The binder covered a surface of a DUF177 domain-containing protein from Lentisphaerota made up of a helix, the strand beside it and nearby loops, where hydrophobic side chains lay among acidic ones. It was a 63-residue minibinder that met this surface with its first and third helices.

Target sequence: MIAFSVSALEKAPVKRSGTLPAEFLDLADDDQFSTAGEFEYDLTAQLVSGGVLVSGKISAPFASECGRCLAPVKFTLSVDDLHIFFELPENLEILEVDEDLRAELLLQLPMNPLCSPDCQGLCPECGCNLNNQNCSCCIENTAEKVSPWSALDSLKL

Starting binder sequence: SVREAIRILRLIYNILRKGSNREAYREAYKILKKLLKKYHGNKRIRRAARRLERLLKFLEKQQ

All structures and effects on binding described here were computed, not measured. Every mutation was made in the binder, on the current lead, which at first was the starting design.

## Trial 1

R3P, R7E and Y13W altered helix 1. R3 had formed a salt bridge with target D31, R7 had hydrogen-bonded to target M111 and N112, and Y13 to target E104 and Q108. Predicted binding was much weaker, with no reliable placement of the binder. Exchanging arginines for a proline and an acid plausibly suited this acidic surface poorly, and tryptophan lacked the tyrosine hydroxyl.

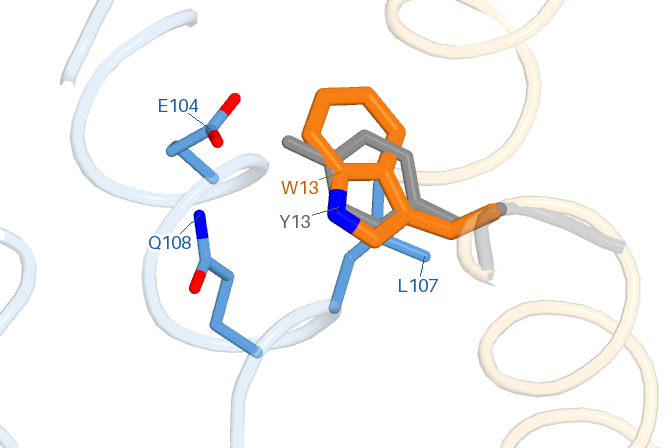
Y13W overlaid on the earlier pose near target E104, L107 and Q108, with the old side chain gray, the new one orange and target residues blue. In every panel, a dashed line is a polar contact in that particular model; the discussion ignores those that don't recur across predictions.

## Trial 2

R3L, R10W and R47K replaced arginines on both helices. R3 had paired with target D31 and R47 with target E99, while R10 had lain against target L107, L109 and M111 and hydrogen-bonded to the L106 backbone. The modelled interaction got much weaker, and the binding mode became uncertain. A rigid indole probably could not reproduce arginine's slender stem and polar tip at position 10, though the other mutations may have contributed.

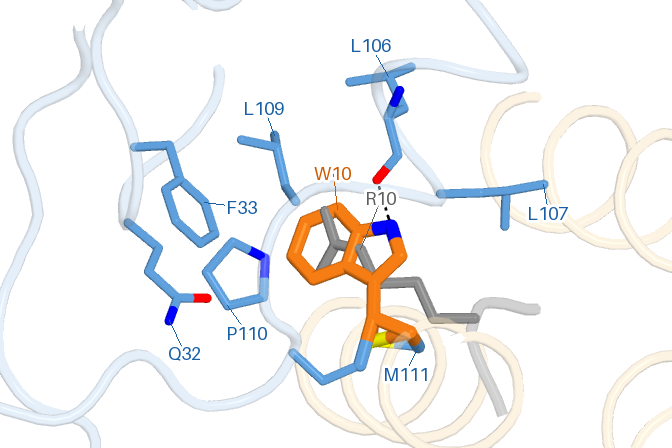
R10W with target F33, L106, L107, L109 and M111.

## Trial 3

L11A, Y13Q and R17F all fell in helix 1. L11 had grazed target M111, Y13 had rested against target E104, L107 and Q108, and R17 had formed a salt bridge with target D81. The set was predicted to destabilize the complex greatly, leaving no trustworthy arrangement. Losing an aromatic surface and a charge pair together was a possible cause.

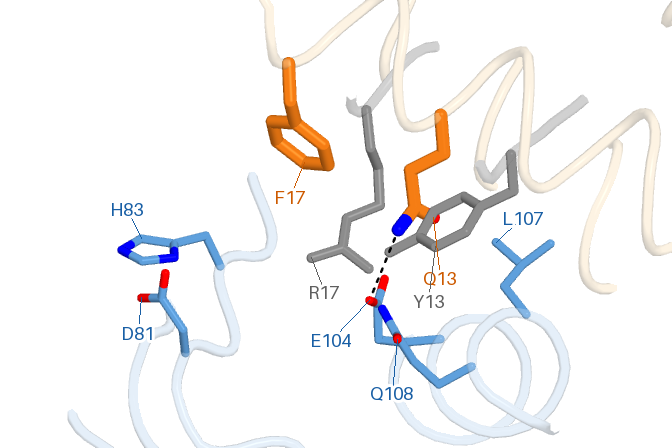
Y13Q and R17F with target D81, E104, L107 and Q108.

## Trial 4

L11M, K57R and F58Y were conservative exchanges. L11 had only brushed target M111, K57 had paired with target E87, and F58 had leaned on target F85. Predicted binding was much stronger, and this variant became the current lead. Binder M11 now made fuller contact with target M111, while R57 kept the salt bridge and Y58 the aromatic contact. Methionine's flexible reach may have helped, but these modest changes did not clearly explain so large a gain.

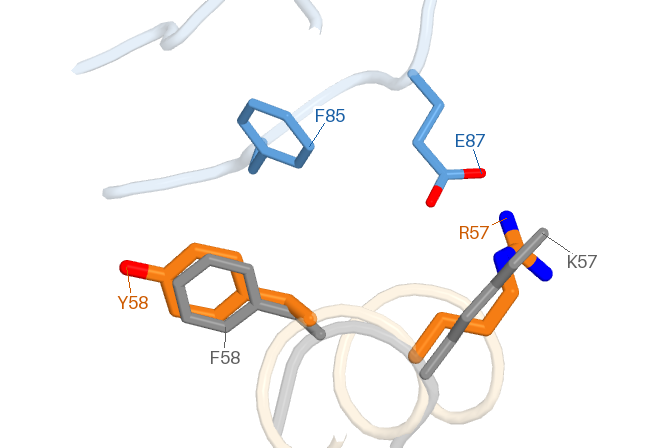
K57R and F58Y with target F85 and E87.

## Trial 5

R7P, R44K and R51E came next. R7 had hydrogen-bonded to the target M111 backbone, and R44 had engaged target D29, D30 and L106. R51 had lain across target I84, A103 and L107, bonding to the H83 backbone and pairing with E104. The modelled interaction got far weaker, and no dependable pose emerged. Proline probably disturbed helix 1, and glutamate at 51 would have faced a like charge.

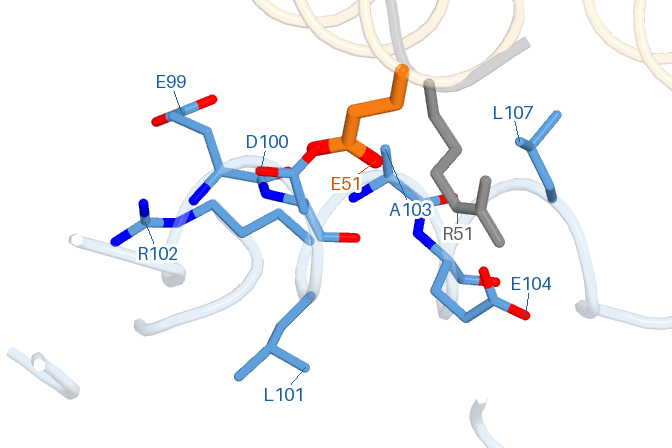
R51E overlaid on the earlier pose near target D100, A103, E104 and L107.

## Trial 6

R7V, R47L and A48M introduced hydrophobic side chains. R7 had bonded to target M111 and N112, R47 had paired with target E99 while lying near the positive R102, and A48 had touched target L107. Predicted binding was essentially unchanged, and the current lead stayed. Binder M48 reached both target L106 and L107, whereas V7 hardly met M111 and L47 touched E99 without a salt bridge. Added hydrophobic contact may have offset the lost polar bonds.

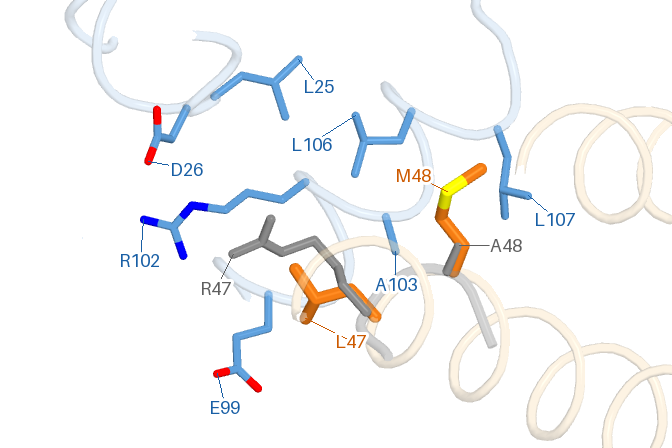
R47L and A48M with target E99, R102, L106 and L107.

## Trial 7

R51V and R54G shortened neighboring arginines on helix 3. R51 had paired with target E104, and R54 had paired with target D100 and touched F86. These mutations were predicted to destabilize the complex severely, and the binder's position was unresolved. Removing both positive charges facing this acidic patch at once may have been too costly.

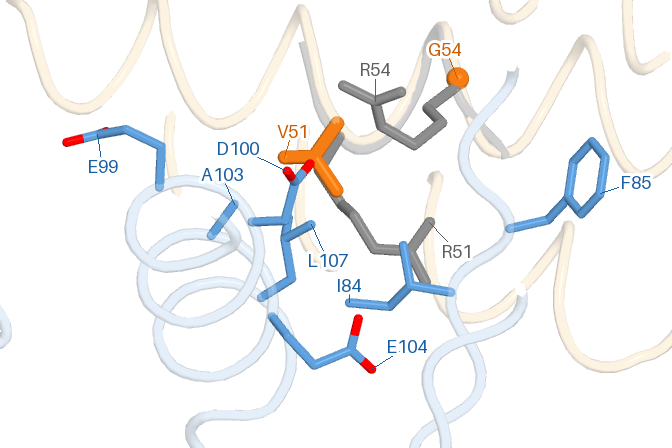
R51V and R54G overlaid on the earlier pose near target I84, D100, E104 and L107.

## Trial 8

R10F, A48R and K61E were combined. R10 had hydrogen-bonded to the target L106 backbone, A48 had sat against target L107, and K61 had paired with target E87. Predicted binding was far weaker, without a credible docked structure. Each mutation offered a possible reason: phenylalanine could not donate the hydrogen bond, arginine brought charge to a hydrophobic spot, and glutamate would repel target E87.

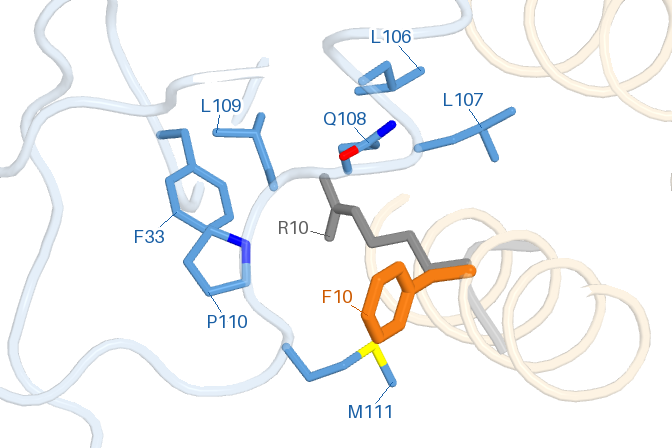
R10F overlaid on the earlier pose near target L106, L107, L109 and M111.

## Trial 9

R7N, R44K and A48M replaced residues that had contacted, respectively, target M111 and N112; D29, D30 and L106; and L107. The modelled interaction got stronger, and all three mutations entered the current lead. Binder N7 rested against target M111, K44 kept the D30 salt bridge and L106 contact, and M48 spanned L106 and L107. Fuller coverage of these leucines was a plausible benefit, although A48M had given no net gain with different partners in trial 6.

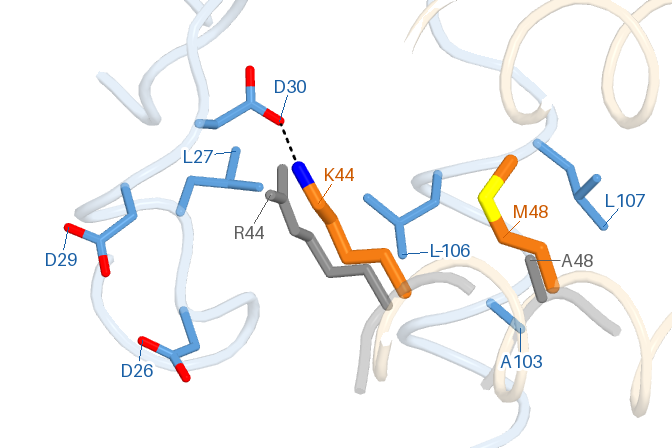
R44K and A48M with target D29, D30, L106 and L107.

## Trial 10

R47D, R54G and Q62N changed helix 3. R47 and R54 had formed salt bridges with target E99 and D100, respectively, whereas Q62 had no lasting target contact. Predicted binding was weaker. Binder D47 now sat near the like charge of target E99, and neither G54 nor N62 engaged the target. The lost charge pairs may have contributed, though no single mutation could be blamed.

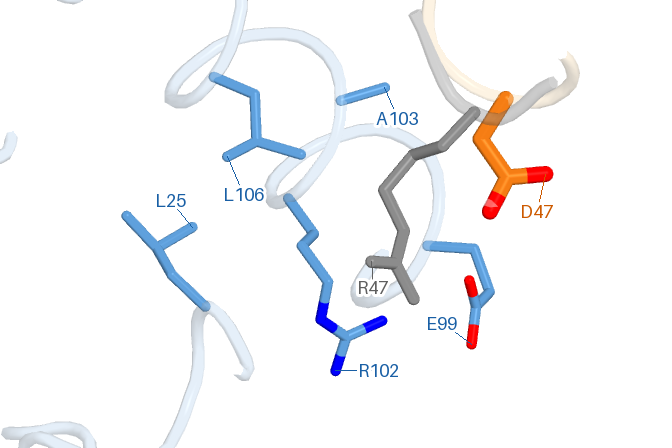
R47D with target E99, R102 and A103.

## Trial 11

R3H, N14I and K44I were made together. R3 had touched target Q32, N14 had skimmed target M111, and K44 had paired with target D30 and contacted L106. The combination was predicted to destabilize the complex markedly, and its geometry was unreliable. Reduced positive charge near the target's acidic loop was one possible explanation.

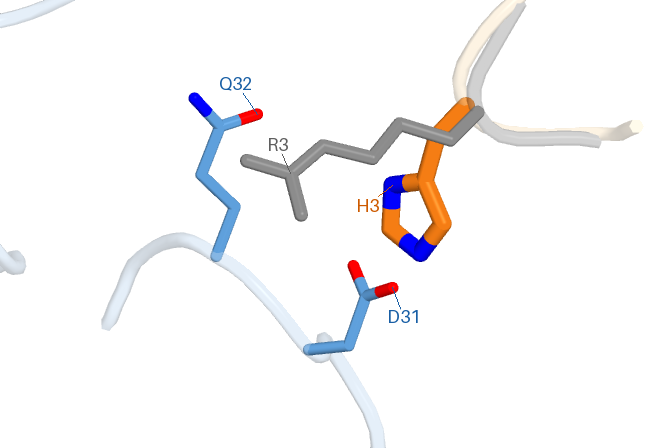
R3H overlaid on the earlier pose near target D31 and Q32.

## Trial 12

N14R and Q62N changed residues with little prior involvement: N14 had made only glancing contact with target M111, and Q62 no persistent contact. The pair was predicted to stabilize the complex and was carried into the current lead. Binder R14 hydrogen-bonded to the backbone of target L107, Q108 and L109, while N62 remained unengaged. Arginine probably supplied the reach and donors to satisfy carbonyls exposed at the end of the target helix, although it was not tested alone.

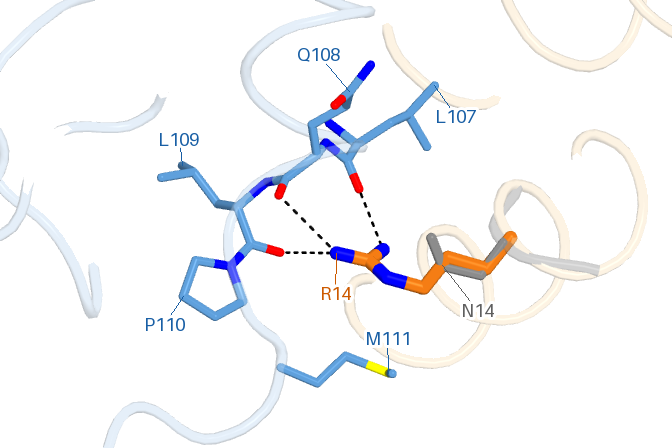
N14R with target L107, Q108, L109 and M111.

## Trial 13

R47E, R51P and L52V altered the middle of helix 3. R47 had paired with target E99, R51 had bonded to target H83 and E104, and L52 had touched target L107. The modelled interaction got weaker. Binder E47 found a salt bridge with target R102, R50 paired with E99 and D100, and P51 and V52 still touched L107. However, the polar bonds at 51 vanished, as did the hydrogen bond from binder Y13 to target Q108. Proline may have distorted the helix enough to outweigh the new pairs.

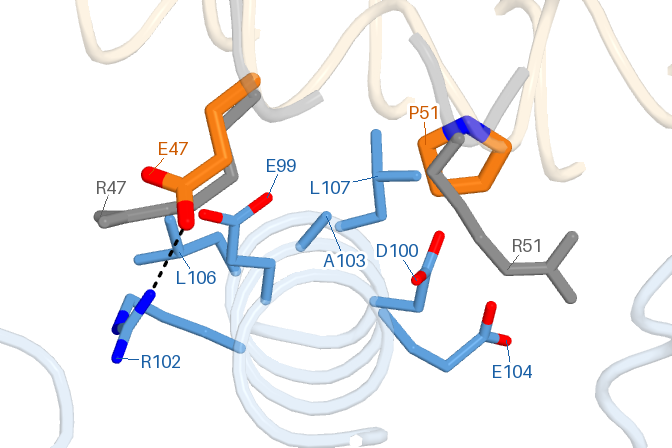
R51P and R47E with target E99, R102, A103, E104 and L107.

## Trial 14

R47D and R54G returned, this time with L55F. The arginines had paired with target E99 and D100, and L55 had no consistent target contact. Predicted binding stayed about the same, so the current lead was retained. Binder D47 again lay near target E99, G54 and F55 made no lasting contact, and Y13 lost its bond to target Q108. The contacts did not explain the milder outcome than in trial 10, but the lead now carried R14, which may have buffered the losses.

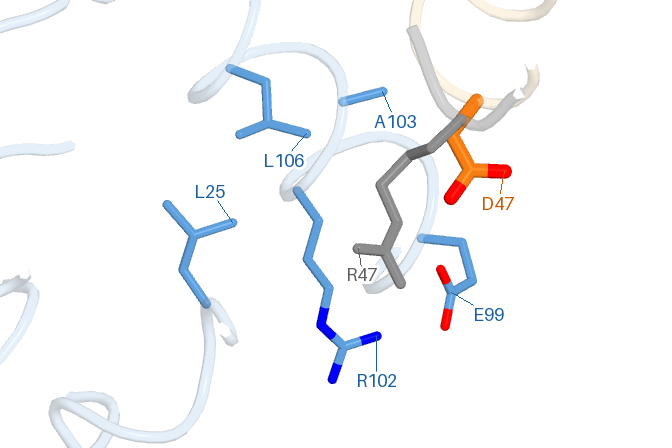
R47D with target E99, R102, A103 and L106.

## Trial 15

R54G was combined with L59K. R54 had contacted target F86 and D100, while L59 had no regular partner on the target. The modelled interaction was largely unaffected, and neither mutation was kept. Neither new residue engaged the target, but binder R3 regained a salt bridge with target D31. R54 therefore appeared dispensable in this background.

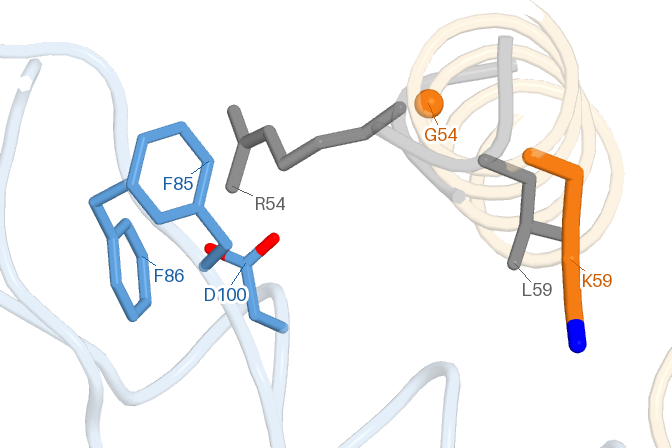
R54G and L59K with target F85, F86 and D100.

## Trial 16

N7V, R47D and M48E replaced residues that had touched target M111; E99, R102 and A103; and L106 and L107, respectively. Predicted binding was much weaker, and the binder had no well-defined position. Since V7 and D47 had each been tolerated in other combinations, M48E was the likeliest cause, as it would press a carboxylate against the target's leucines.

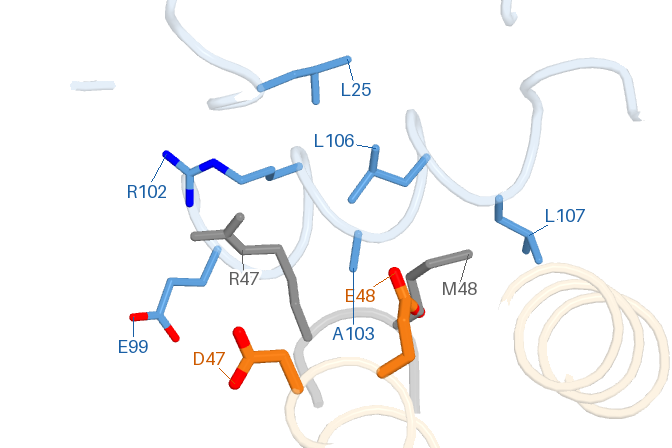
R47D and M48E with target E99, R102, L106 and L107.

## Trial 17

R51K and Y58D replaced an arginine bonded to target H83 and E104 and a tyrosine resting on target F85. The complex was predicted to be about as stable as before, and the current lead stood. Binder K51 paired with target D100 and E104 and still touched A103 and L107, while D58 lost the aromatic contact and lay near the acidic E87. Lysine's added charge pairing may have balanced that cost.

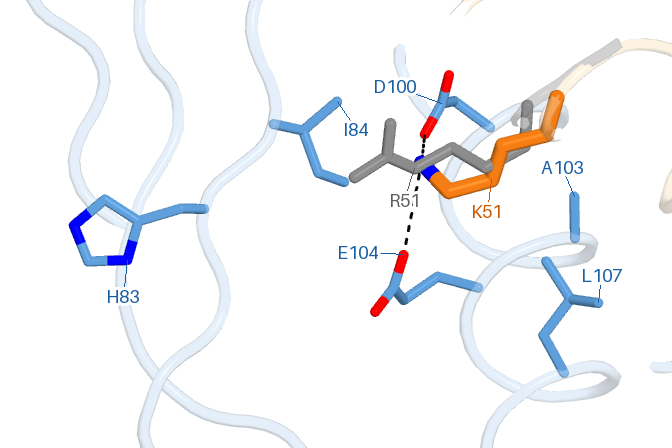
R51K with target H83, D100, A103, E104 and L107.

## Trial 18

Y13R, L16V and R51V were introduced together. Y13 and R51 had both engaged target E104 and L107, and L16 had no sustained target contact. Predicted binding changed little, and the mutations were not adopted. Binder R13 formed a salt bridge with target E104 and touched L107, V51 contacted D100 and A103, and V16 stayed uninvolved. R13 may have taken over the charge pairing of R51. R54 was also still present, unlike in trial 7.

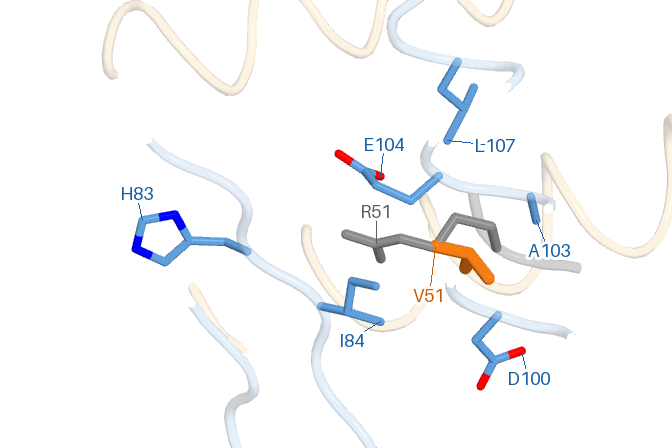
R51V with target D100, A103, E104 and L107.

## Final design

The best design was the lead from trial 12, carrying R7N, L11M, N14R, R44K, A48M, K57R, F58Y and Q62N. Its predicted binding was much stronger than that of the starting design, and its interface was modelled with confidence.

Final binder sequence: SVREAINILRMIYRILRKGSNREAYREAYKILKKLLKKYHGNKKIRRMARRLERLLRYLEKNQ

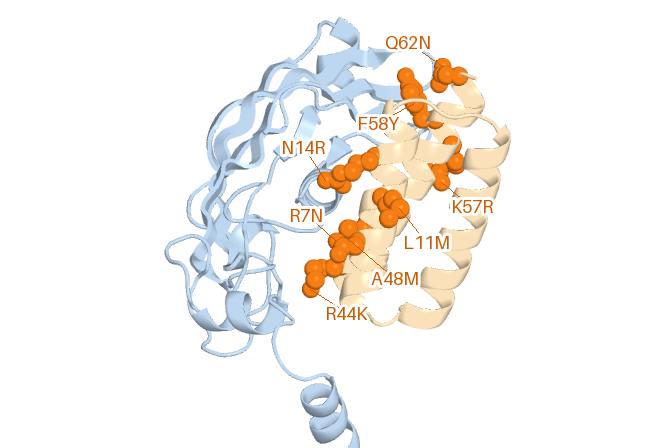
The final complex, with the target pale blue, the binder pale orange and side chains differing from the start as orange spheres.

## What the target favored

The predictions favored hydrophobic coverage of target L106, L107 and M111, surrounded by hydrogen-bond donors and positive charges. On binder helix 1, arginines at 10 and 14 reached the backbone at the end of the target helix, Y13 engaged E104 and Q108, and R17 paired with D81 and E104. On helix 3, M48 and L52 covered the target leucines, and Y58 met F85.

Positive charge facing target E104 was favored, from arginine or lysine at binder position 51 or possibly arginine at 13. The salt bridges of binder R47 and R54 were more negotiable.

The predictions disfavored variants with proline in either contact helix, aromatic residues at 10, charge at 48, glutamate at 7 or 51, or replacements of R3. Because every trial combined mutations, these preferences remained inferences about individual positions.